Mutating a minibinder against an actinomycete NMP kinase

An arginine on a helix, a few residues along from a loop histidine, stands out in a site rich in acidic side chains. The target is a broad-specificity NMP kinase from Actinomycetes, and the binder is a 90-residue minibinder. All structures and binding outcomes here are computed, not measured.

Target: MGVRNYLVEGVSTTGKTSVCRELQRRGEHAVNGDTELAYQGDPVTGEPTDVPAHEHHLWHVDRVEALVADRSRERTFLCGGSRNHGRFLGLFDEVFVLTIDEATLEERLAARPADEFGSAPDERELVRRLRRTQEDVPDGTRIDATRPLTEVVDDILRRTAG

Starting binder: MSLLERIKEAFELGQQANVVELVIEAAENDPEAYREIKKLLKQGKVKIPDTKLSKEFAKSVLEAMEKYDDPEELAKALKRIRRKFSFYQG

Here is the predicted structure of the unmutated complex.
């Protein structure tokens, strides 16, 4: 991980995957948590579960710890959300929370491909609730993600410089 | 790590969205990895979590790989499987 370690969080539709890709394009060590860290597990025990659910979206804690412990990189960004971030939140030097307003959320939900999470009516209602309540998002530095992607990533990088 | 080893790891860790992305990549760009992972799945030699969810997912992936030769049709089938088995992307 890096000598300095950062988490990029936010509700679905805030652009965590796009931020991850842009950081990578700029030469930063950025990891997409949904693909590289996530699995379906019981949030209390951590054991793999038979029941797929939003509440079971966990990250493998040992892999998070391994990424943090790898000091060959000056900075590392883990991008995404999990229901078990309480197990590892203390490992990060800063947590950035991407935020969007309701209008931007509705635009992005309407543009979701049918084969992605958030395209079904019950999933849209879940995402609306999660944005309104922020219940799955840890405390962190809020980053306005209604802006163009390059400005969002510039803002994040500026804050990690010092 | 090779694409083959990344796919095996993704199965072992229950990273279903990652499996779908990596198998699609193999079908398009790495025929050796694709053939080998298909062979290992058929033989029951891919480590997966001991859950009904993981077993059904792996079976569905193999069935798609056996049914579709065209990478574009395979990708569509795998995305339907991802949709069926995934409830959150963050």

Initially, the binder's E9 and L13, on helix 1, meet that arginine, R63, and L13 also touches the histidine, H60. Binder Q15 and N18 lie against target E36 and T35, while binder residues 49–53 follow the target's P48–P52 loop. Helix 5 and the tail reach toward the target's D115–E123 stretch.

1. When introduced into this binder, K52F is predicted to impair binding severely. The lysine, on helix 4, hydrogen-bonds through its backbone to target D50, whereas the variant cannot be placed reliably on the target. A backbone contact alone does not explain such sensitivity.

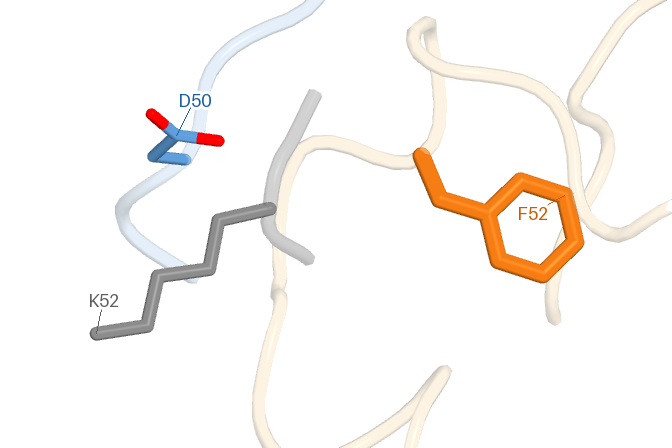
K52F near target D50, with the variant overlaid on the earlier pose, the old side chain gray, the new one orange and the target blue. These views use one predicted model apiece and draw its polar contacts as dashes; the text goes by what most predictions agree on, which may be fewer bonds.

2. Given L13D, much weaker binding is expected. Aspartate keeps the backbone hydrogen bond to target H60 and forms a salt bridge with R63, but gives up leucine's packing against both. Nonpolar contact seems to be worth more here than an added charge pair.

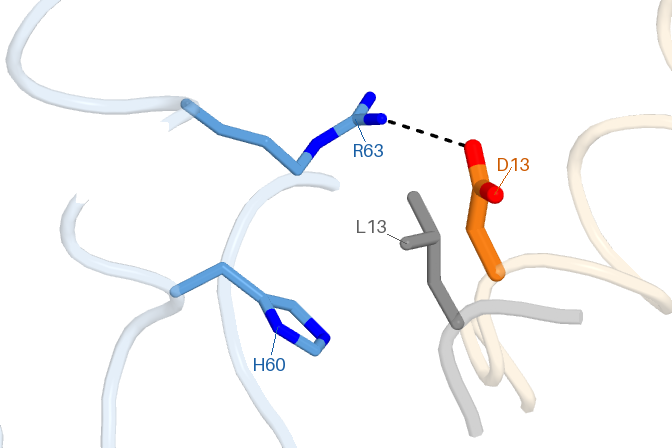
L13D beside target H60 and R63.

3. L53G is likely to be highly detrimental. Leucine, on helix 4, nestles against target Q40, D50 and P52, while glycine only grazes P48, and the binder's tail loses contacts with target D34, H57 and F117. Removing the side chain probably removes an anchor and may loosen the helix.

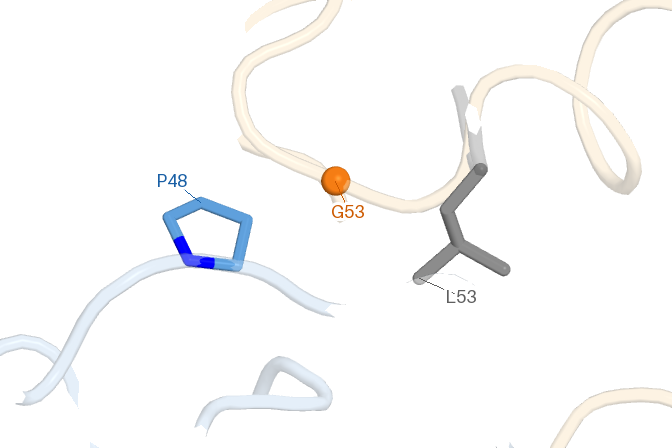
L53G near target P48, with the old binder overlaid on the new pose.

4. For Y88N, binding probably stays about the same. Asparagine preserves this tail residue's backbone hydrogen bond to target H57 but loses the ring's contacts with H54 and F117. Either those contribute little, or new contacts from binder S54 and E56 to target D50 compensate.

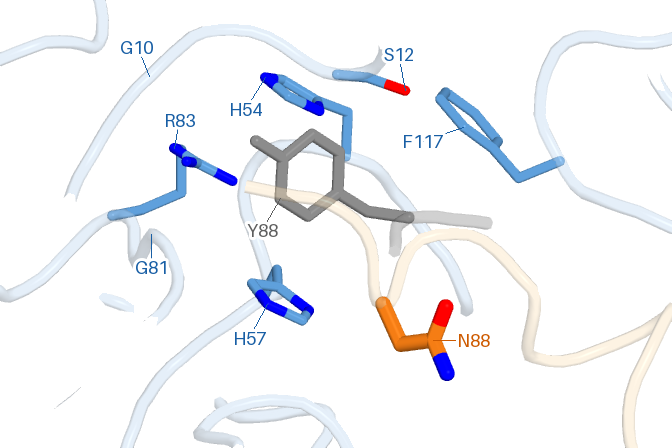
Y88N among target H54, H57 and F117.

5. If Y88L is made, the binder is predicted to bind better. Leucine merely brushes target D34 and H57, so its own contacts do not explain the gain. Elsewhere, binder S54 and F85 settle against target T49 and P52, suggesting an indirect effect. This variant replaces the starting sequence as the working design.

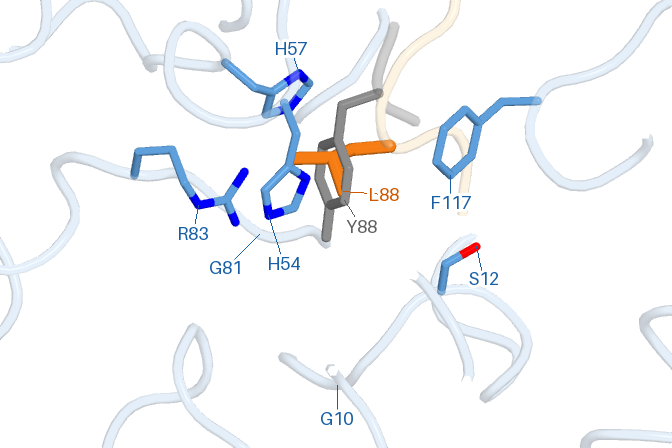
Y88L among target H54, H57 and F117.

6. Calculations indicate that Q15M favors complex formation. In the loop after helix 1, glutamine touches target E36 and hydrogen-bonds to its backbone; methionine instead lies against L37, H60 and R63, which plausibly suit a flexible, nonpolar chain. The pose shifts: binder G14 and Q16 lose contacts, A17 meets target T35, and E9 and L13 regain their salt bridge to R63 and packing against H60, respectively. Q15M joins Y88L in the working design.

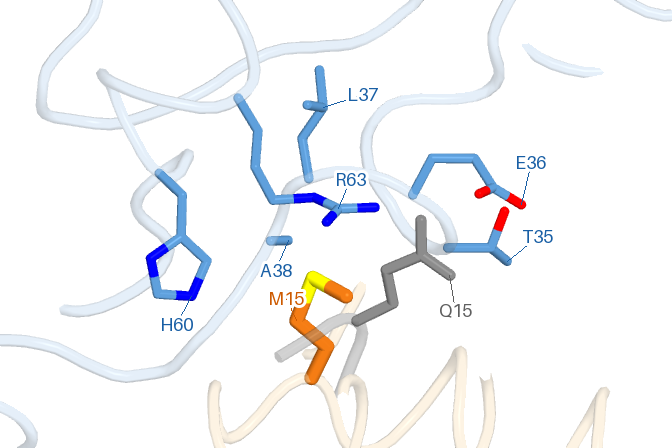
Q15M with target E36, L37, H60 and R63.

7. Introduced into the working design, M15E is predicted to impair binding sharply. Glutamate finds no lasting partner, even with target R63 available, and binder L13, N18 and E21 lose contacts with target H60 and T35. The patch that methionine covers appears to need nonpolar contact.

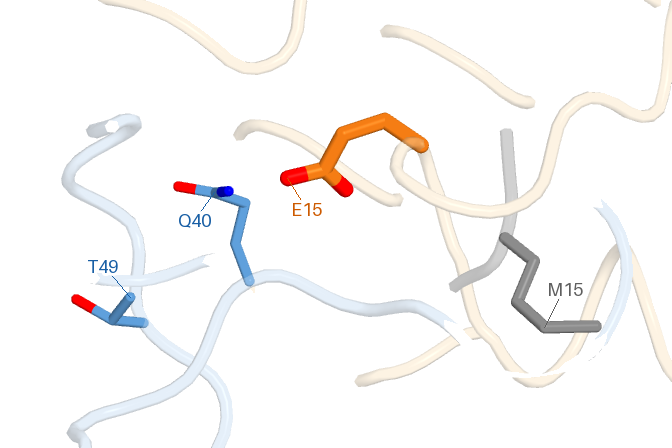
M15E with target Q40 and T49, the old binder overlaid on the new pose.

8. With T51I, greatly diminished binding is expected. Threonine, in the loop before helix 4, touches target P48 and T49; isoleucine retains only P48. Despite gains elsewhere, neighboring binder residues P49 and L53 lose their packing against target P48 and Q40. The larger, nonpolar side chain may spoil the fit between the loops.

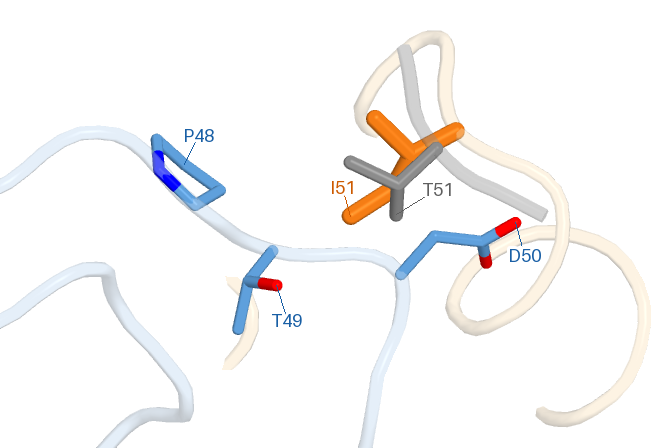
T51I beside target P48, T49 and D50.

9. L53M is likely to be far worse for binding than the working design. Methionine leaves leucine's place against target Q40, D50 and P52 and scarcely reaches P48. Contacts around target H60 rearrange, and binder E9 loses its salt bridge. Taken with glycine, this suggests that leucine's branched shape matters beyond its hydrophobicity.

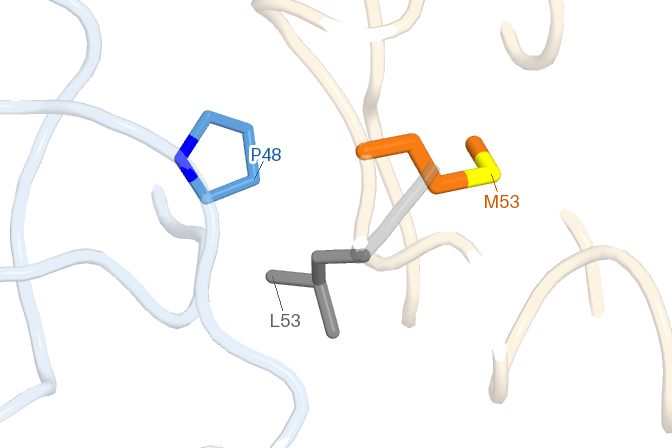
L53M near target P48, with the old binder overlaid on the new pose.

10. For P49V, binding probably persists essentially unchanged. Valine rests against target P48 as proline does, so a compact nonpolar residue may be enough at this loop position. The working design keeps proline.

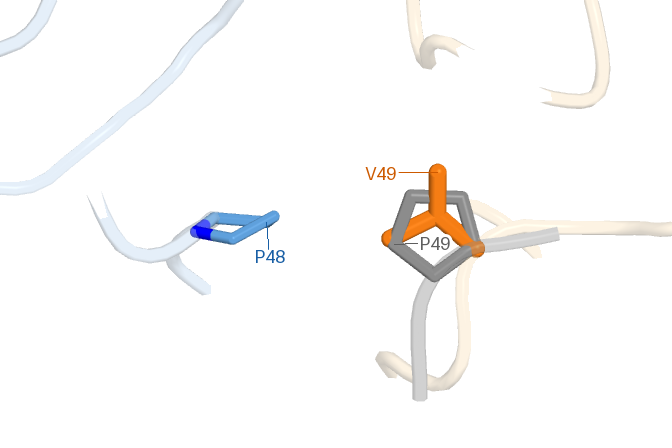
P49V beside target P48.

11. If A17E is made, the binder is expected to bind less well. Alanine, on helix 2, touches target T35, and glutamate extends that contact to D34. Bringing carboxylates together may be the cost, although the binder's tail also loses contacts with target D34 and R83.

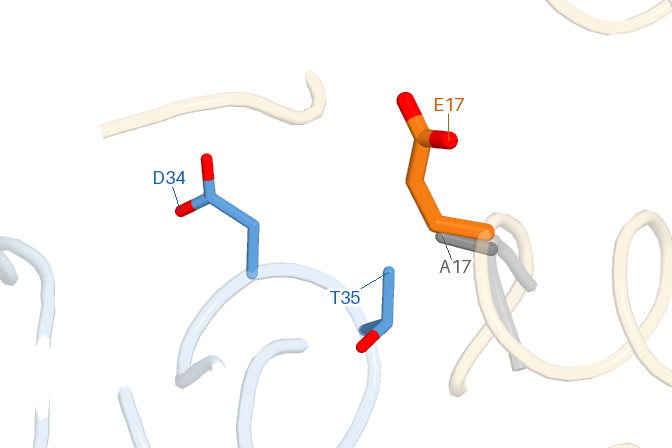
A17E beside target D34 and T35.

12. Calculations indicate that G90T is about neutral toward complex formation. The terminal glycine hydrogen-bonds through its backbone to target H57 and R83, whereas threonine engages target R112 with both backbone and side chain. This looks like an even trade, and glycine stays.

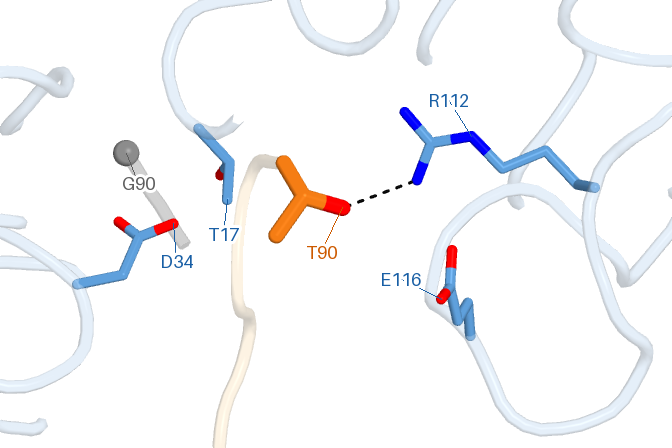
G90T with target T17, D34, R112 and E116, the old binder overlaid on the new pose.

13. When introduced, G90D has no appreciable effect on predicted binding. Aspartate exchanges glycine's partners for hydrogen bonds to target S12, T13, T17 and D34 and a salt bridge with R112. The cost of desolvating its charge, together with nearby target E116, may cancel the benefit. It is not carried forward.

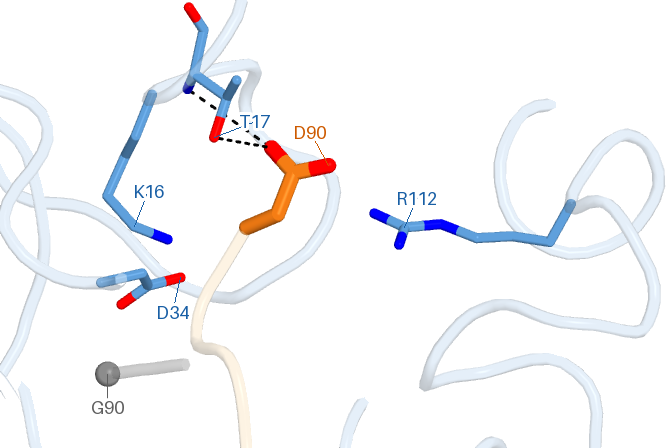
G90D with target K16, T17, D34 and R112, the old binder overlaid on the new pose.

14. Given Q89T, binding is expected to be essentially unaltered. This tail position moves from target D34 to F117, and binder F87 picks up target P52. The two arrangements seem comparable, and the working design retains glutamine.

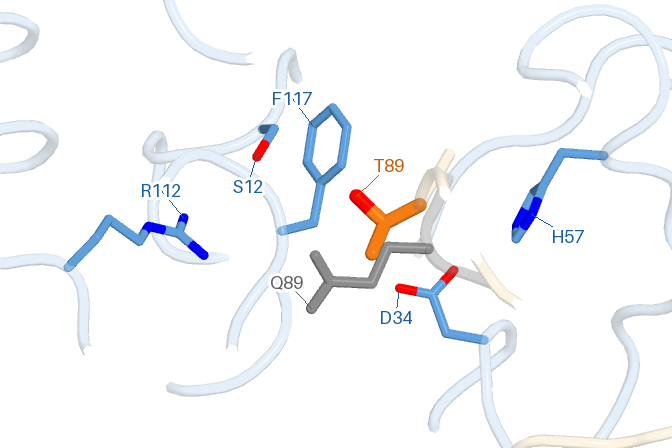
Q89T among target D34, H57, R112 and F117.

15. Q89N is likely neutral for binding relative to the working design. Asparagine also swaps target D34 for F117, while binder G90 loses its hydrogen bond to target R83. Neither lost contact appears essential, and the mutation is set aside.

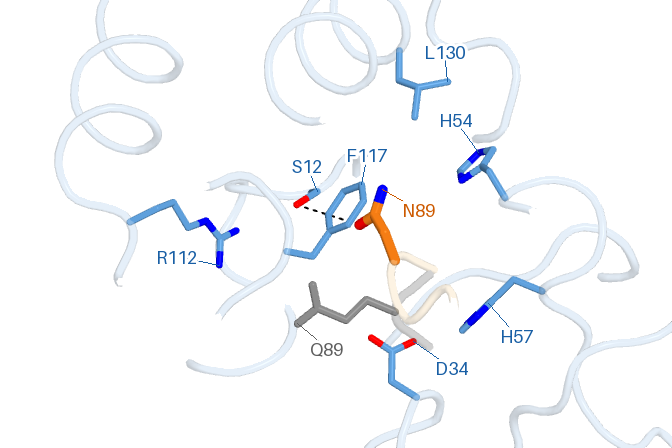
Q89N among target D34, H54, H57 and F117.

16. For L88F, binding probably holds steady. Leucine only skims target H57, whereas phenylalanine lies against A53, H54 and F117. The broader contact brings no evident advantage, so leucine remains.

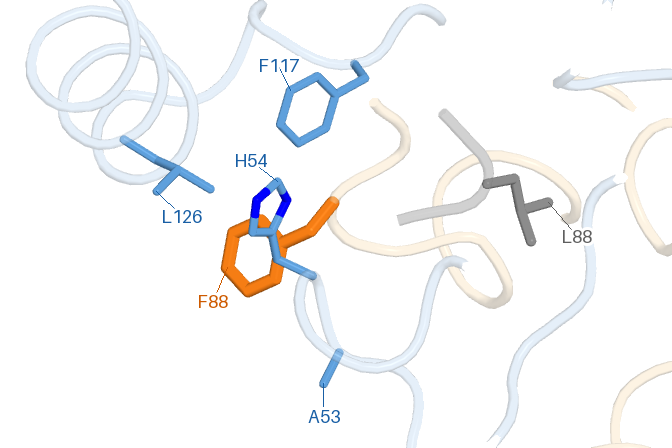
L88F with target A53, H54, F117 and L126, the old binder overlaid on the new pose.

17. If R83L is made in the binder, it is predicted to bind worse. This helix 5 arginine lies along target D115 and E116, hydrogen-bonds to S119 and forms a salt bridge with E123. Leucine keeps the packing and adds F117 but loses the polar interactions, which probably matter on so acidic a surface.

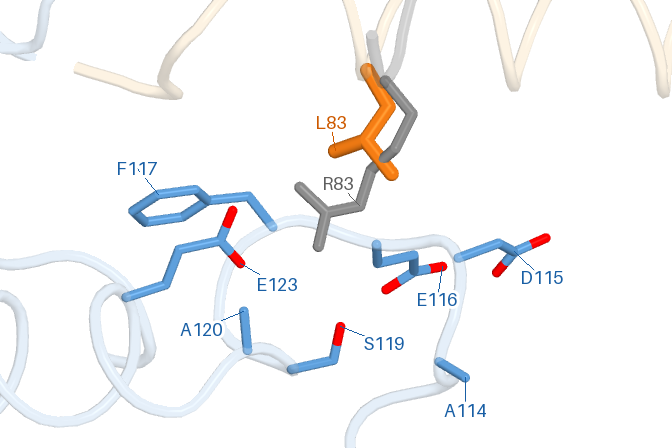
Binder R83L with target D115, E116, F117, S119 and E123.

18. Calculations indicate that L88M is roughly neutral toward complex formation, and it is not adopted. Methionine rests on target D34 in place of leucine's faint contact with H57, while binder Q89 loses its contact with D34. Leucine, phenylalanine and methionine fare alike despite different partners, hinting at a general preference for nonpolar residues over tyrosine or asparagine.

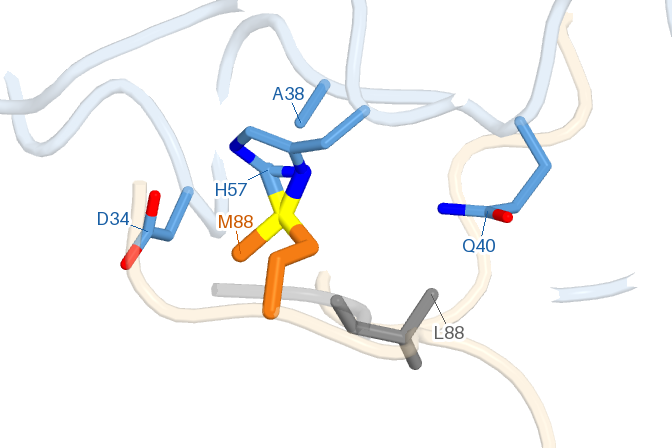
L88M among target D34, A38, Q40 and H57.

The best design overall is Q15M/Y88L. Its interface is modelled with confidence, and it is predicted to bind far better than the starting design.

Final binder: MSLLERIKEAFELGMQANVVELVIEAAENDPEAYREIKKLLKQGKVKIPDTKLSKEFAKSVLEAMEKYDDPEELAKALKRIRRKFSFLQG

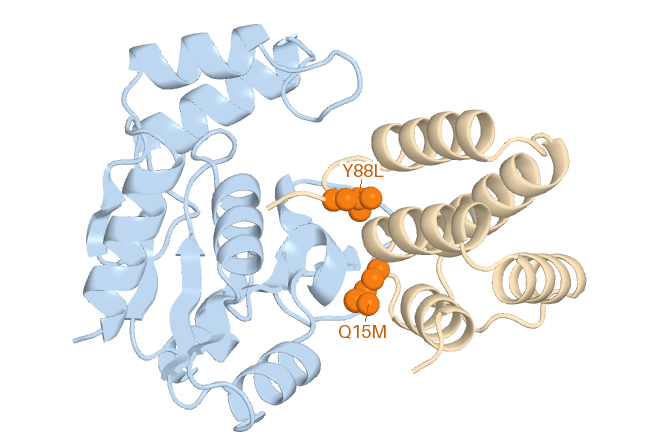
The final complex, with the target pale blue, the binder pale orange and the Q15M/Y88L side chains as orange spheres.

The predictions favor a binder that covers the target's L37, H60 and R63 patch with nonpolar side chains, here L13 and M15. Binder E9 supplies a salt bridge to R63, but an acidic residue at 13 or 15 is strongly disfavored. Along the target's Q40 and P48–P52 loop, they favor keeping binder T51, K52 and L53: every replacement tried carries a large predicted cost, even leucine to methionine, whereas position 49 accepts valine. They also favor alanine over glutamate at binder position 17, near target D34, and arginine over leucine at binder position 83, facing target D115, E116 and E123.

The binder's tail is more forgiving. Position 88 does best with leucine, phenylalanine or methionine, while 89 and 90 tolerate the small polar residues tried. Extra contacts in this tail should not, on their own, be taken as a sign of better predicted binding.